An isoleucine on a helix of the target, a DUF6879 family protein from Micromonosporaceae, lay where the first helix and a loop of a 68-residue minibinder came together. All structures and binding effects described here were inferred by computation, not observed.

Target sequence: MEDPTSFEYLMEHFRTAAFRLEVRRSYGIPSEDAAFQTFLAGDDPGADWLSDWLGGVREKTAAGRRIERVRVVDEPPSNFLRFELSVTPYNLEAGEDIRYLPRGAAEELALPNEDFWLFDARAVLILNFNDDDQFSGTKPITDPVKVAPYASAREVAWRNALSYQAYLSIMNNQKIGHR

Starting binder: QEDDDSASALEQYLRFLKRFRKAMKRARKQGNPEKLEALESLFDRFTENAGDPDALEDIVQAAEEILQ

The two are predicted to dock like this:
């Protein structure tokens, strides 16, 4: 990959930290759909569908690079959120740090209403989605003046988000992931 | 299934959070950096104890006492 602003390039070459903010209420992601349907049927979808991602996460985090994620989530939790919560232990075991921010707790924080990745506080990829909630491309931002608000948003989101265990303790969500 | 007890746990957390944020806003108005640093440390403990209402009450009371 030769495009230095592509997701593949930035995810491979970031030096210190990659951070993702998730603010949308729904995502049309075909690769997750079969696992989600298995979950809805009451079966264990496992983690094979995530193996490429988790493998990359293990390599990067073992080398001391951070991969961080904050999910702004609806109250009460949707079935899709319950699915995500059942999968999160695989991400955490691989070294990805995923935190949860209830939308009620996000009030007054002035977070961008955009899904984005931030790499090393220096490069932003805005993720665009069409009217059917399907991913439709990225918009890179490398101008330091334009990056600064996203770096600030990461700091605010991270400080206010709950760890997986803390979020589960509120939601009494021990049943997510039962066989 | 979804009942008042489940919503009550999240609503309790949000009510404690609102009290904590009010204390932080007051501390910012006072412009005292030592109080702000103390409140930031308490907030780390607050989020770590999000599912424990008794702990949240103690932490919010401590935050409110810092402002006195």
């Amino acid at each position: 990959m030769e495009d230095p602003t592509s997701f593949e390039y930035l995810m491979e070459h970031f030096r210190t930290a990659a951070f993702r903010l998730e603010v949308r209420r729904s995502y049309g992601i075909p690769s997750e759909d079969a696992a989600f349907q298995t979950f809805l049927a009451g079966d264990d979808p496992g983690a094979d569908w995530l193996s490429d991602w988790l493998g990359g996460v293990r390599e990067k985090t073992a080398a001391g690079r951070r991969i961080e994620r904050v999910r702004v989530v609806d109250e009460p939790p949707s079935n899709f959120l319950r699915f995500e919560l059942s999968v999160t232990p695989y991400n955490l075991e691989a070294g990805e740090d995923i935190r949860y921010l209830p939308r009620g707790a996000a009030e007054e924080l002035a977070l961008p209403n955009e899904d984005f990745w931030l790499f090393d506080a220096r490069a932003v990829l805005i993720l665009n989605f069409n009217d059917d909630d399907q991913f439709s491309g990225t918009k890179p931002i490398t101008d330091p003046v334009k990056v600064a608000p996203y770096a600030s948003a990461r700091e605010v989101a991270w400080r206010n988000a709950l760890s997986y265990q803390a979020y589960l303790s509120i939601m009494n969500n021990q049943k997510i992931g039962h066989r | 299934q979804e009942d008042d007890d489940s919503a009550s746990a999240l609503e309790q957390y949000l009510r404690f959070l609102k009290r904590f944020r009010k204390a932080m806003k007051r501390a910012r108005k006072q412009g005292n950096p030592e109080k702000l640093e103390a409140l930031e440390s308490l907030f780390d403990r607050f989020t770590e104890n999000a599912g424990d209402p008794d702990a949240l009450e103690d932490i919010v009371q401590a935050a409110e006492e810092i402002l006195q």

That isoleucine, I170, met the binder's L10, Y13 and A50. The binder's first helix ran on past the target's G104 and A105, while its second faced R159, N160 and L162. Every change below is in the binder, made on the running best, which began as this starting design.

## Variant 1: A7Q

One would expect the A7Q variant to bind about as tightly as the running best. Position 7 lay in the binder's opening loop, where neither alanine nor the longer, polar glutamine held a steady contact with the target. The starting design stayed.

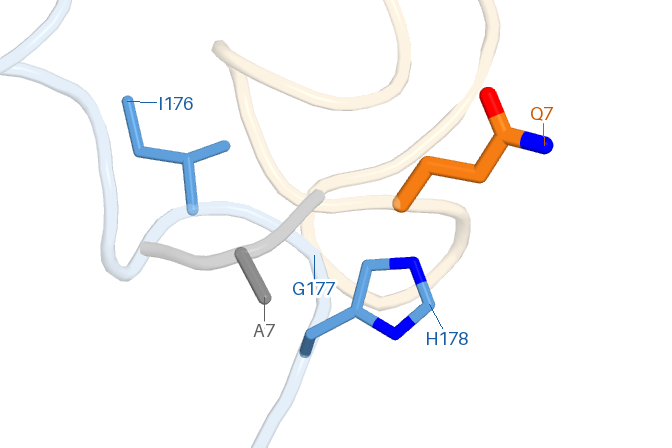
A7Q near the target's I176, G177 and H178, with the old side chain gray, the new one orange and target residues blue. Dashes in these pictures mark polar contacts in a single prediction; the discussion ignores those that don't recur across predictions.

## Variant 2: L10E, L14S, R21Q, G51S

With L10E, L14S, R21Q and G51S, predicted binding fell sharply, and the variant could not be placed reliably on the target. The binder's L10 had rested against E75 and I170, and L14 against G104 and A105. R21 had hydrogen-bonded to N160 and the A105 backbone, and the G51 backbone to S169. Making both leucines polar, with a glutamate facing the acidic E75, plausibly hurt, but no single change could be blamed.

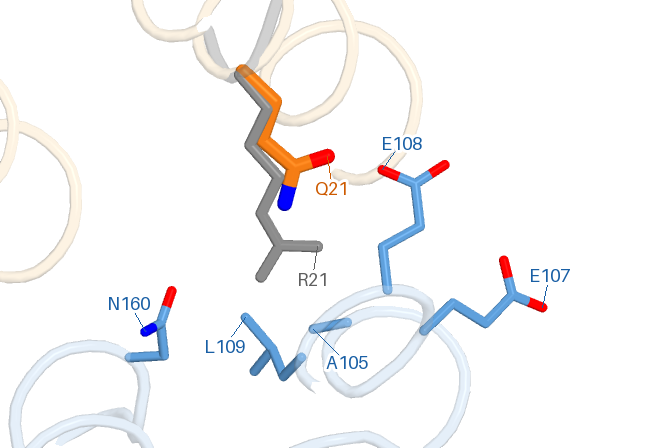
R21Q laid onto the earlier pose, beside the target's A105, E108, L109 and N160.

## Variant 3: L14V, L17K, R21W, E40N

For L14V, L17K, R21W and E40N, the computed call was much weaker binding, again without a dependable pose. The binder's L14, L17 and R21 had all met the target's A105, and E40 had made a backbone hydrogen bond with R159. A shorter side chain, a new charge and a bulky ring around one small alanine may have been too much to accommodate together.

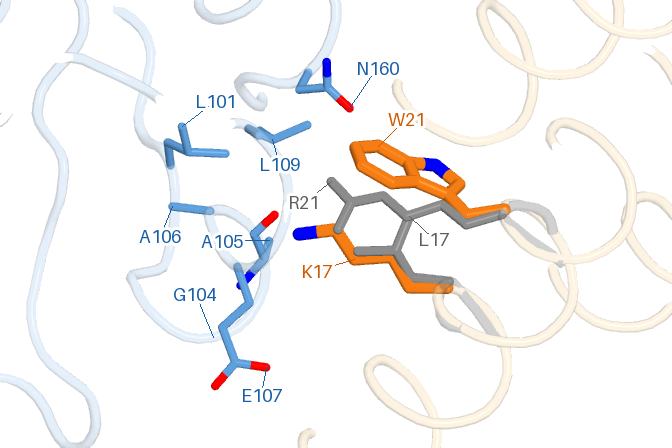
R21W and L17K laid onto the earlier pose, around the target's G104, A105, L109 and N160.

## Variant 4: A9S, L14A, F43N, A50K

Modelled binding by the variant with A9S, L14A, F43N and A50K trailed the running best by a wide margin. The binder's A50 had nestled against L162 and I170. Lysine there reached the backbone of R159 and A161 but left I170 and approached the target's positive R99, a likely repulsion.

N43 lost the phenylalanine's contact with N160, while A14 still touched G104 and A105, and S9 met Q174. The binder shifted, pulling Y13 off I170 and breaking R21's hydrogen bonds. The new contacts apparently did not repay these losses.

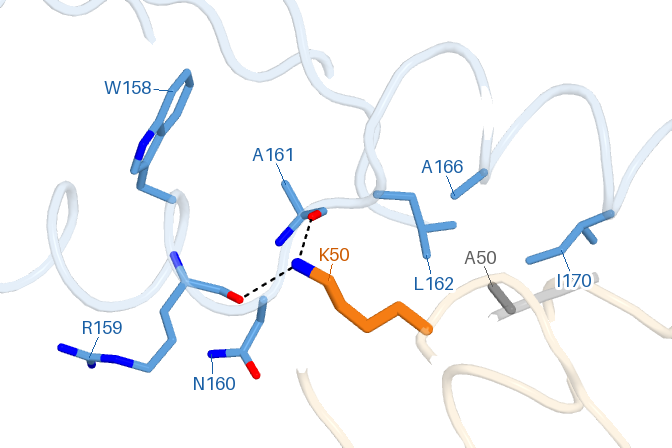
A50K among the target's R159, N160, A161, L162 and I170.

## Variant 5: A9P, L17W, E40R, G51L

The predicted effect of A9P, L17W, E40R and G51L was detrimental. Where the binder's L17 had touched only A105, tryptophan also covered E108, L109 and N160, hydrogen-bonding to the last. P9 met N173.

However, R40 set a positive charge beside the target's R159, and L51 traded glycine's backbone hydrogen bond with S169 for packing on S169 and I170. The pose moved, costing L14 its A105 contact and R21 its hydrogen bonds. The tryptophan's own worth could not be separated from the rest.

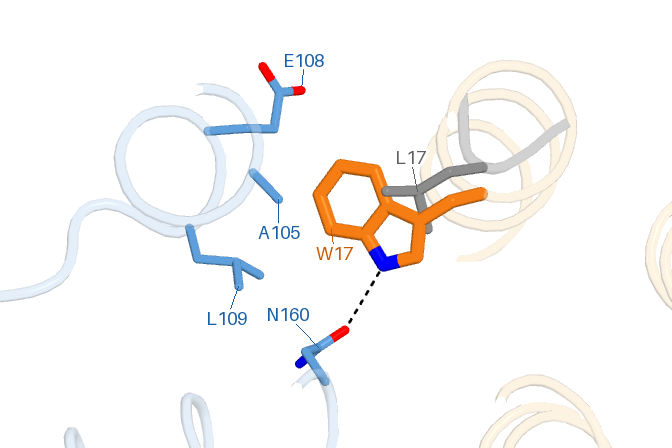
L17W beside the target's A105, E108, L109 and N160.

## Variant 6: L10M, K25R

L10M and K25R were together predicted to enhance affinity. Methionine kept the leucine's contacts with the target's E75 and I170 and added P102, perhaps because its flexible, unbranched chain reached farther. Farther along the first helix, K25 had made no lasting contact, whereas arginine formed a salt bridge with the target's E108.

Either could explain the gain, which came despite the loss of E40's backbone hydrogen bond with R159. Both changes were carried forward.

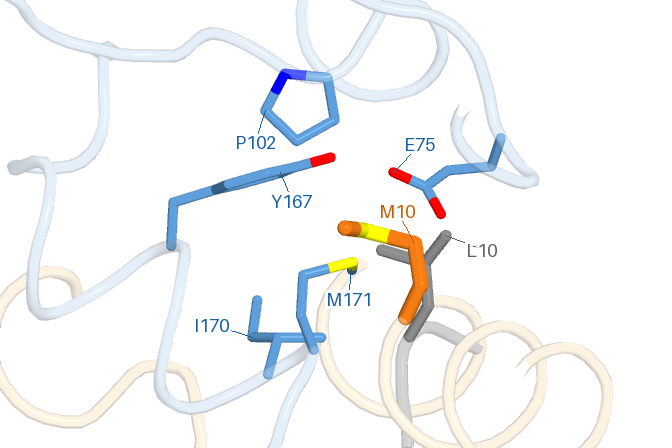
L10M among the target's E75, P102, Y167 and I170.

## Variant 7: L14R, R25L, T47E, A50S

One would expect the variant with L14R, R25L, T47E and A50S to bind far more weakly than the running best. No convincing pose emerged. Leucine at binder position 25 could not form the salt bridge with E108, and arginine at 14 brought bulk and charge to the spot facing G104 and A105. T47 and A50 had both leaned on the target's L162, a nonpolar surface probably ill suited to glutamate and serine.

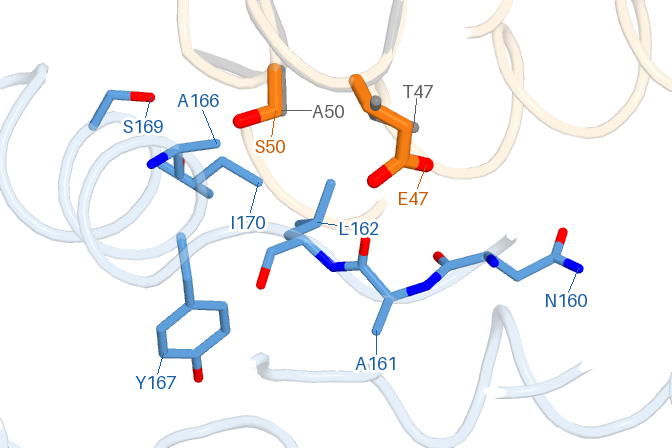
A50S and T47E laid onto the earlier pose, near the target's L162, A166 and I170.

## Variant 8: E2N, Y13L, R21E, F43L

With E2N, Y13L, R21E and F43L, predicted binding dropped steeply and the pose became uncertain. The binder gave up the ring of Y13, which had covered L162 and I170, and that of F43, which had lain on N160. Glutamate at 21 could not donate arginine's hydrogen bonds to A105 and N160, and might have repelled the target's E108. E2 had only grazed Q174, making it the least likely culprit.

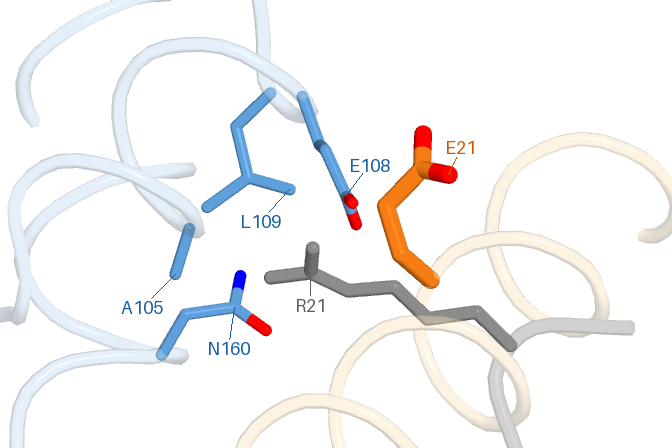
R21E with the target's A105, E108, L109 and N160.

## Variant 9: S6G

For S6G, the computed call was essentially unchanged binding. Neither serine nor glycine at this spot in the binder's opening loop engaged the target steadily, so there was presumably little to lose. The running best kept its serine.

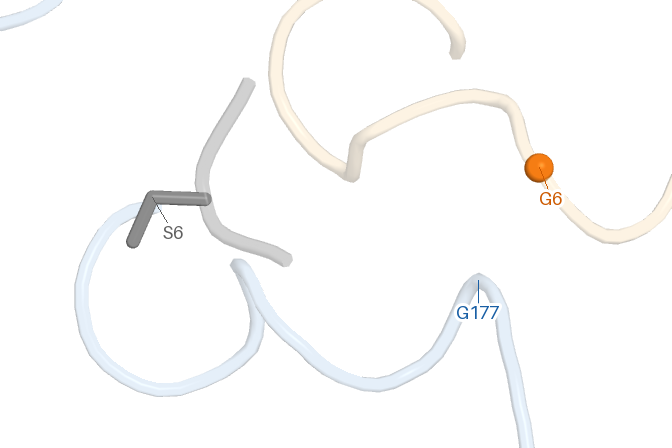
S6G near the target's G177.

## Variant 10: Q1N, E2Q

Modelled binding by the Q1N and E2Q variant resembled that of the running best. The binder's first residue stayed free of the target, and the second lost its faint touch on Q174, which A9 now met. Neither change was kept.

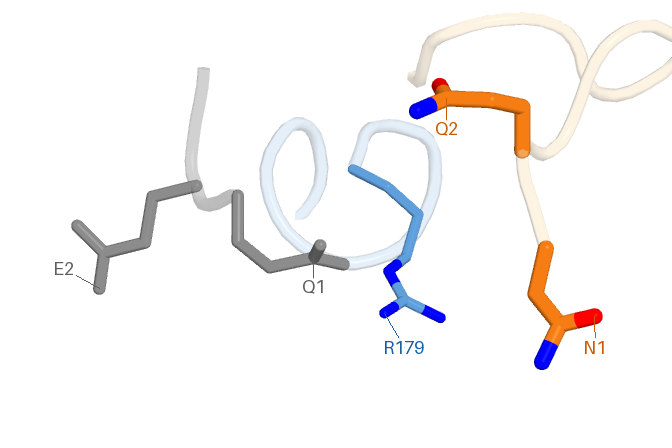
E2Q and Q1N near the target's R179.

## Variant 11: L17F

The predicted effect of L17F was favorable. Leucine, on the binder's first helix, had reached only the target's A105, but phenylalanine spread across A105, E108, L109 and N160. The small alanine probably left room for a broad ring to lie against its neighbors.

The binder shifted, bringing M10 against Y167 and both K18 and R21 against E108, while R21 lost its hydrogen bonds to A105 and N160. Tryptophan had covered the same patch in variant 5, which suggests that the accompanying changes caused that setback, though the larger ring may also have fitted less well. L17F joined the running best.

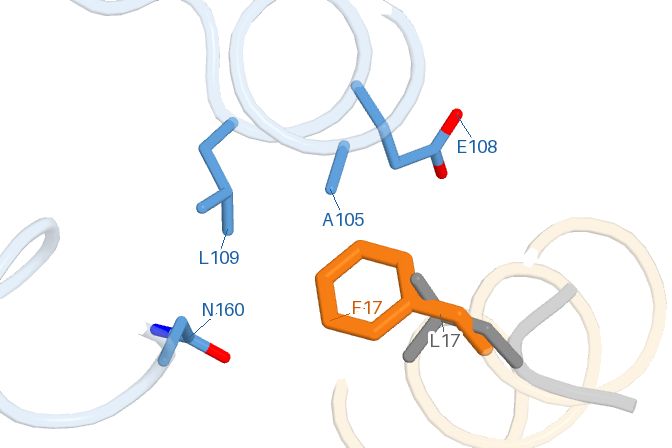
L17F against the target's A105, E108, L109 and N160.

## Variant 12: A9V, R45E, T47K, D52F

A9V, R45E, T47K and D52F were predicted to raise affinity. The binder's A9 had touched N173, and valine extended this to I170 and Q174, with a backbone hydrogen bond to Q174. On the second helix, K47 kept threonine's contact with L162 and added a hydrogen bond to the R159 backbone.

F52 only brushed S169 and N173, position 45 stayed clear of the target, and M10 left Y167. V9 and K47 looked the likeliest contributors, though neither was tested alone. All four changes were carried forward.

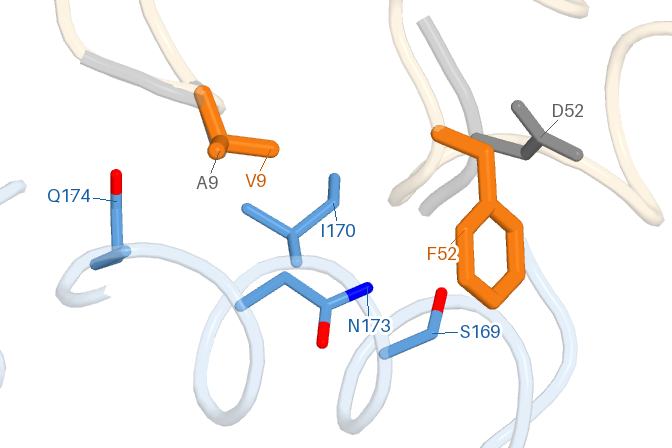
A9V and D52F beside the target's S169, I170, N173 and Q174.

## Variant 13: M10F, L14F, F17N, K47L

One would expect the variant with M10F, L14F, F17N and K47L to bind much more weakly than the running best. It found no trustworthy pose. Asparagine removed the binder's ring over A105 and L109, and leucine could not supply K47's hydrogen bond to R159. The new phenylalanines may also have crowded the spaces that M10 filled near P102 and L14 filled near G104.

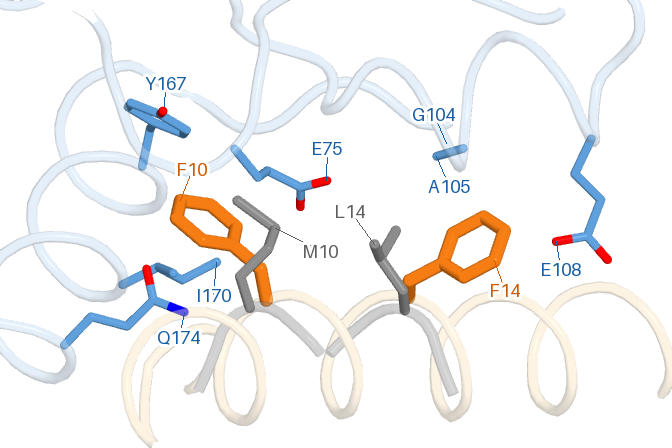
M10F and L14F near the target's E75, G104, A105 and I170.

## Variant 14: S8T, Y13F, L36I, L67M

With S8T, Y13F, L36I and L67M, predicted binding held level. The binder's F13 lay on P102, L162 and I170 just as tyrosine had, suggesting that the ring mattered more than its hydroxyl. Position 8 still only skimmed Q174, and positions 36 and 67, on the second and third helices, made no steady target contact. None of these changes was kept.

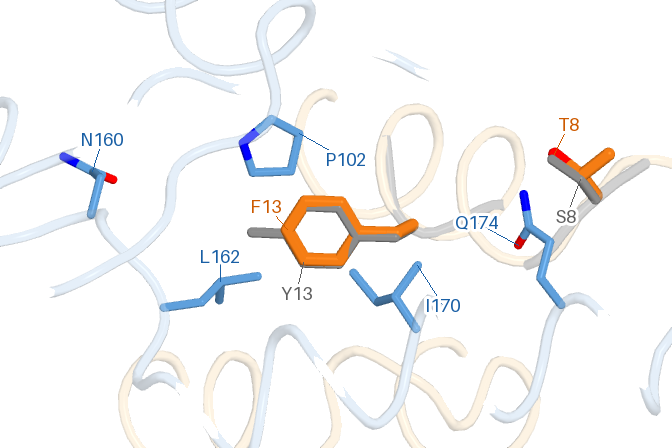
Y13F and S8T with the target's P102, L162, I170 and Q174.

## Variant 15: F17K, E40Q

For F17K and E40Q, the computed call was greatly weakened binding. Lysine hydrogen-bonded to the target's N160 but gave up the ring's contacts with A105, E108 and L109. Neutral glutamine lost the salt bridge that the binder's E40 had by then formed with R159.

L14 also came off G104 and A105, Y13 left P102, and K47 drew near the target's like-charged R99. The first helix seemed to have loosened, although the two changes could not be judged separately.

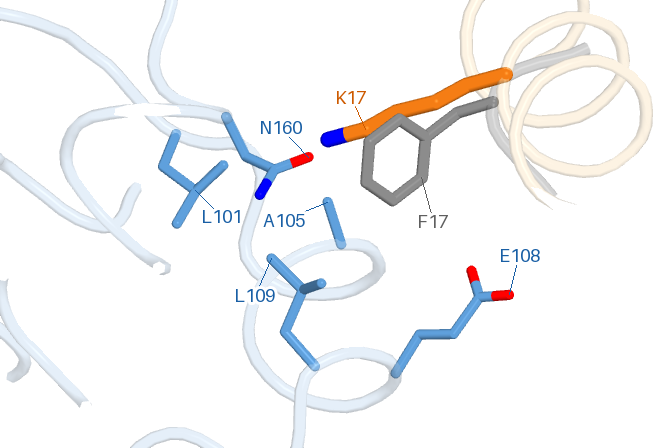
F17K beside the target's A105, E108, L109 and N160.

## Variant 16: F43Y

Modelled binding by the F43Y variant roughly matched the running best. Tyrosine kept the second helix's packing on the target's N160 and added a hydrogen bond to it. The binder's F52 settled onto S169, but F17 lost N160, so gains and losses may have cancelled. Phenylalanine stayed.

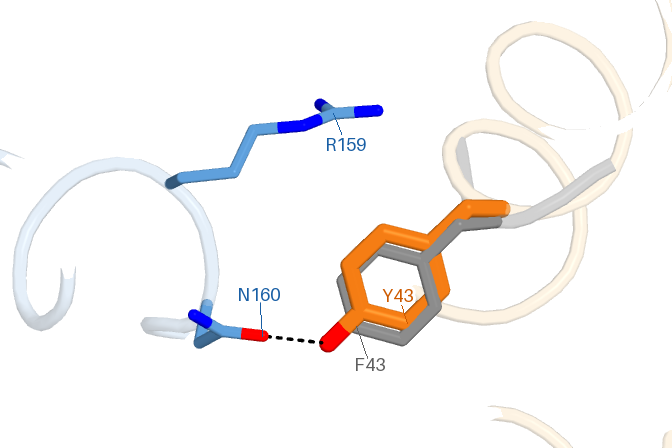
F43Y next to the target's R159 and N160.

## Variant 17: G51L

The predicted effect of G51L was strongly detrimental. In the loop after the binder's second helix, glycine's backbone had hydrogen-bonded to the target's S169 and N173. Leucine merely rested on N173. Although M10 regained Y167, V9 lost N173 and Y13 lost P102 and I170.

Glycine probably allowed a close approach or a backbone turn that leucine could not, which would also fit the poorer predictions for variants 2 and 5, where G51 was among the residues replaced. The change was dropped.

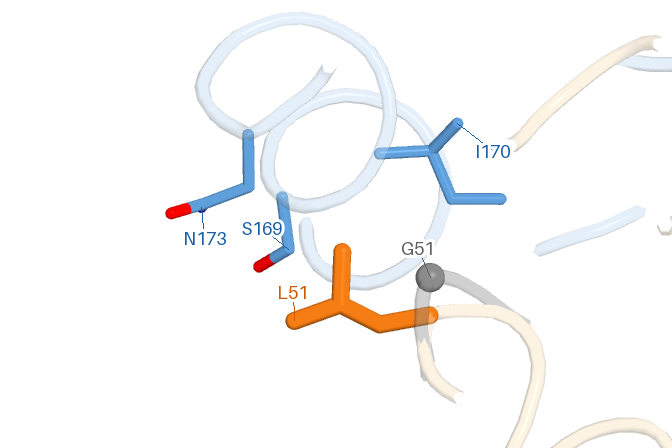
G51L beside the target's S169, I170 and N173.

## What this target wants

The best design overall was variant 12, carrying A9V, L10M, L17F, K25R, R45E, T47K and D52F. It was predicted to bind far better than the start, with a confidently modelled interface.

Final binder: QEDDDSASVMEQYLRFFKRFRKAMRRARKQGNPEKLEALESLFDEFKENAGFPDALEDIVQAAEEILQ

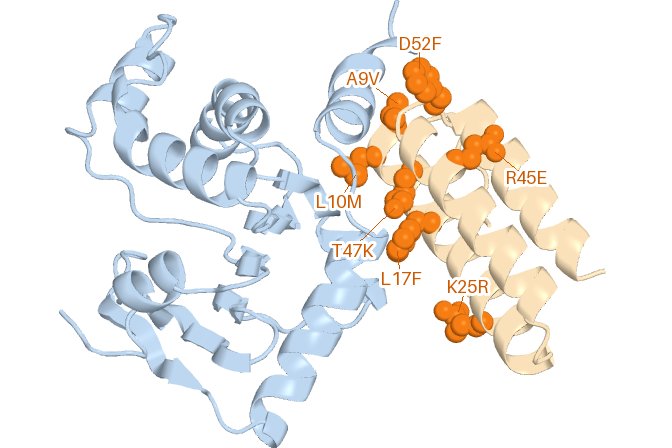
The final complex, with the target pale blue, the binder pale orange and side chains that differ from the start as orange spheres.

The predictions favor a largely nonpolar face on the binder's first helix. That means valine at 9 and methionine at 10 around the target's I170, tyrosine or phenylalanine at 13 over P102, L162 and I170, leucine at 14 against G104 and A105, and phenylalanine at 17 across A105, E108, L109 and N160. In the following stretch, they favor either of those aromatic rings at 43 on N160, a small alanine at 50 against L162 and I170, and glycine at 51 for backbone hydrogen bonds to S169 and N173. Single changes best support the preferences for F17 and G51, while most others rest on grouped changes.

Around that core, the models favor complementary charges, with the binder's R21 pairing with E108 and E40 with R159, while K47 reaches the R159 backbone. R25's salt bridge was no longer part of the final interface, and the opening residues made little difference. The predictions argue against polar or charged replacements at 10, 14 and 17, positive charge at 40 or 50 near the target's R159 and R99, and bulk at 51.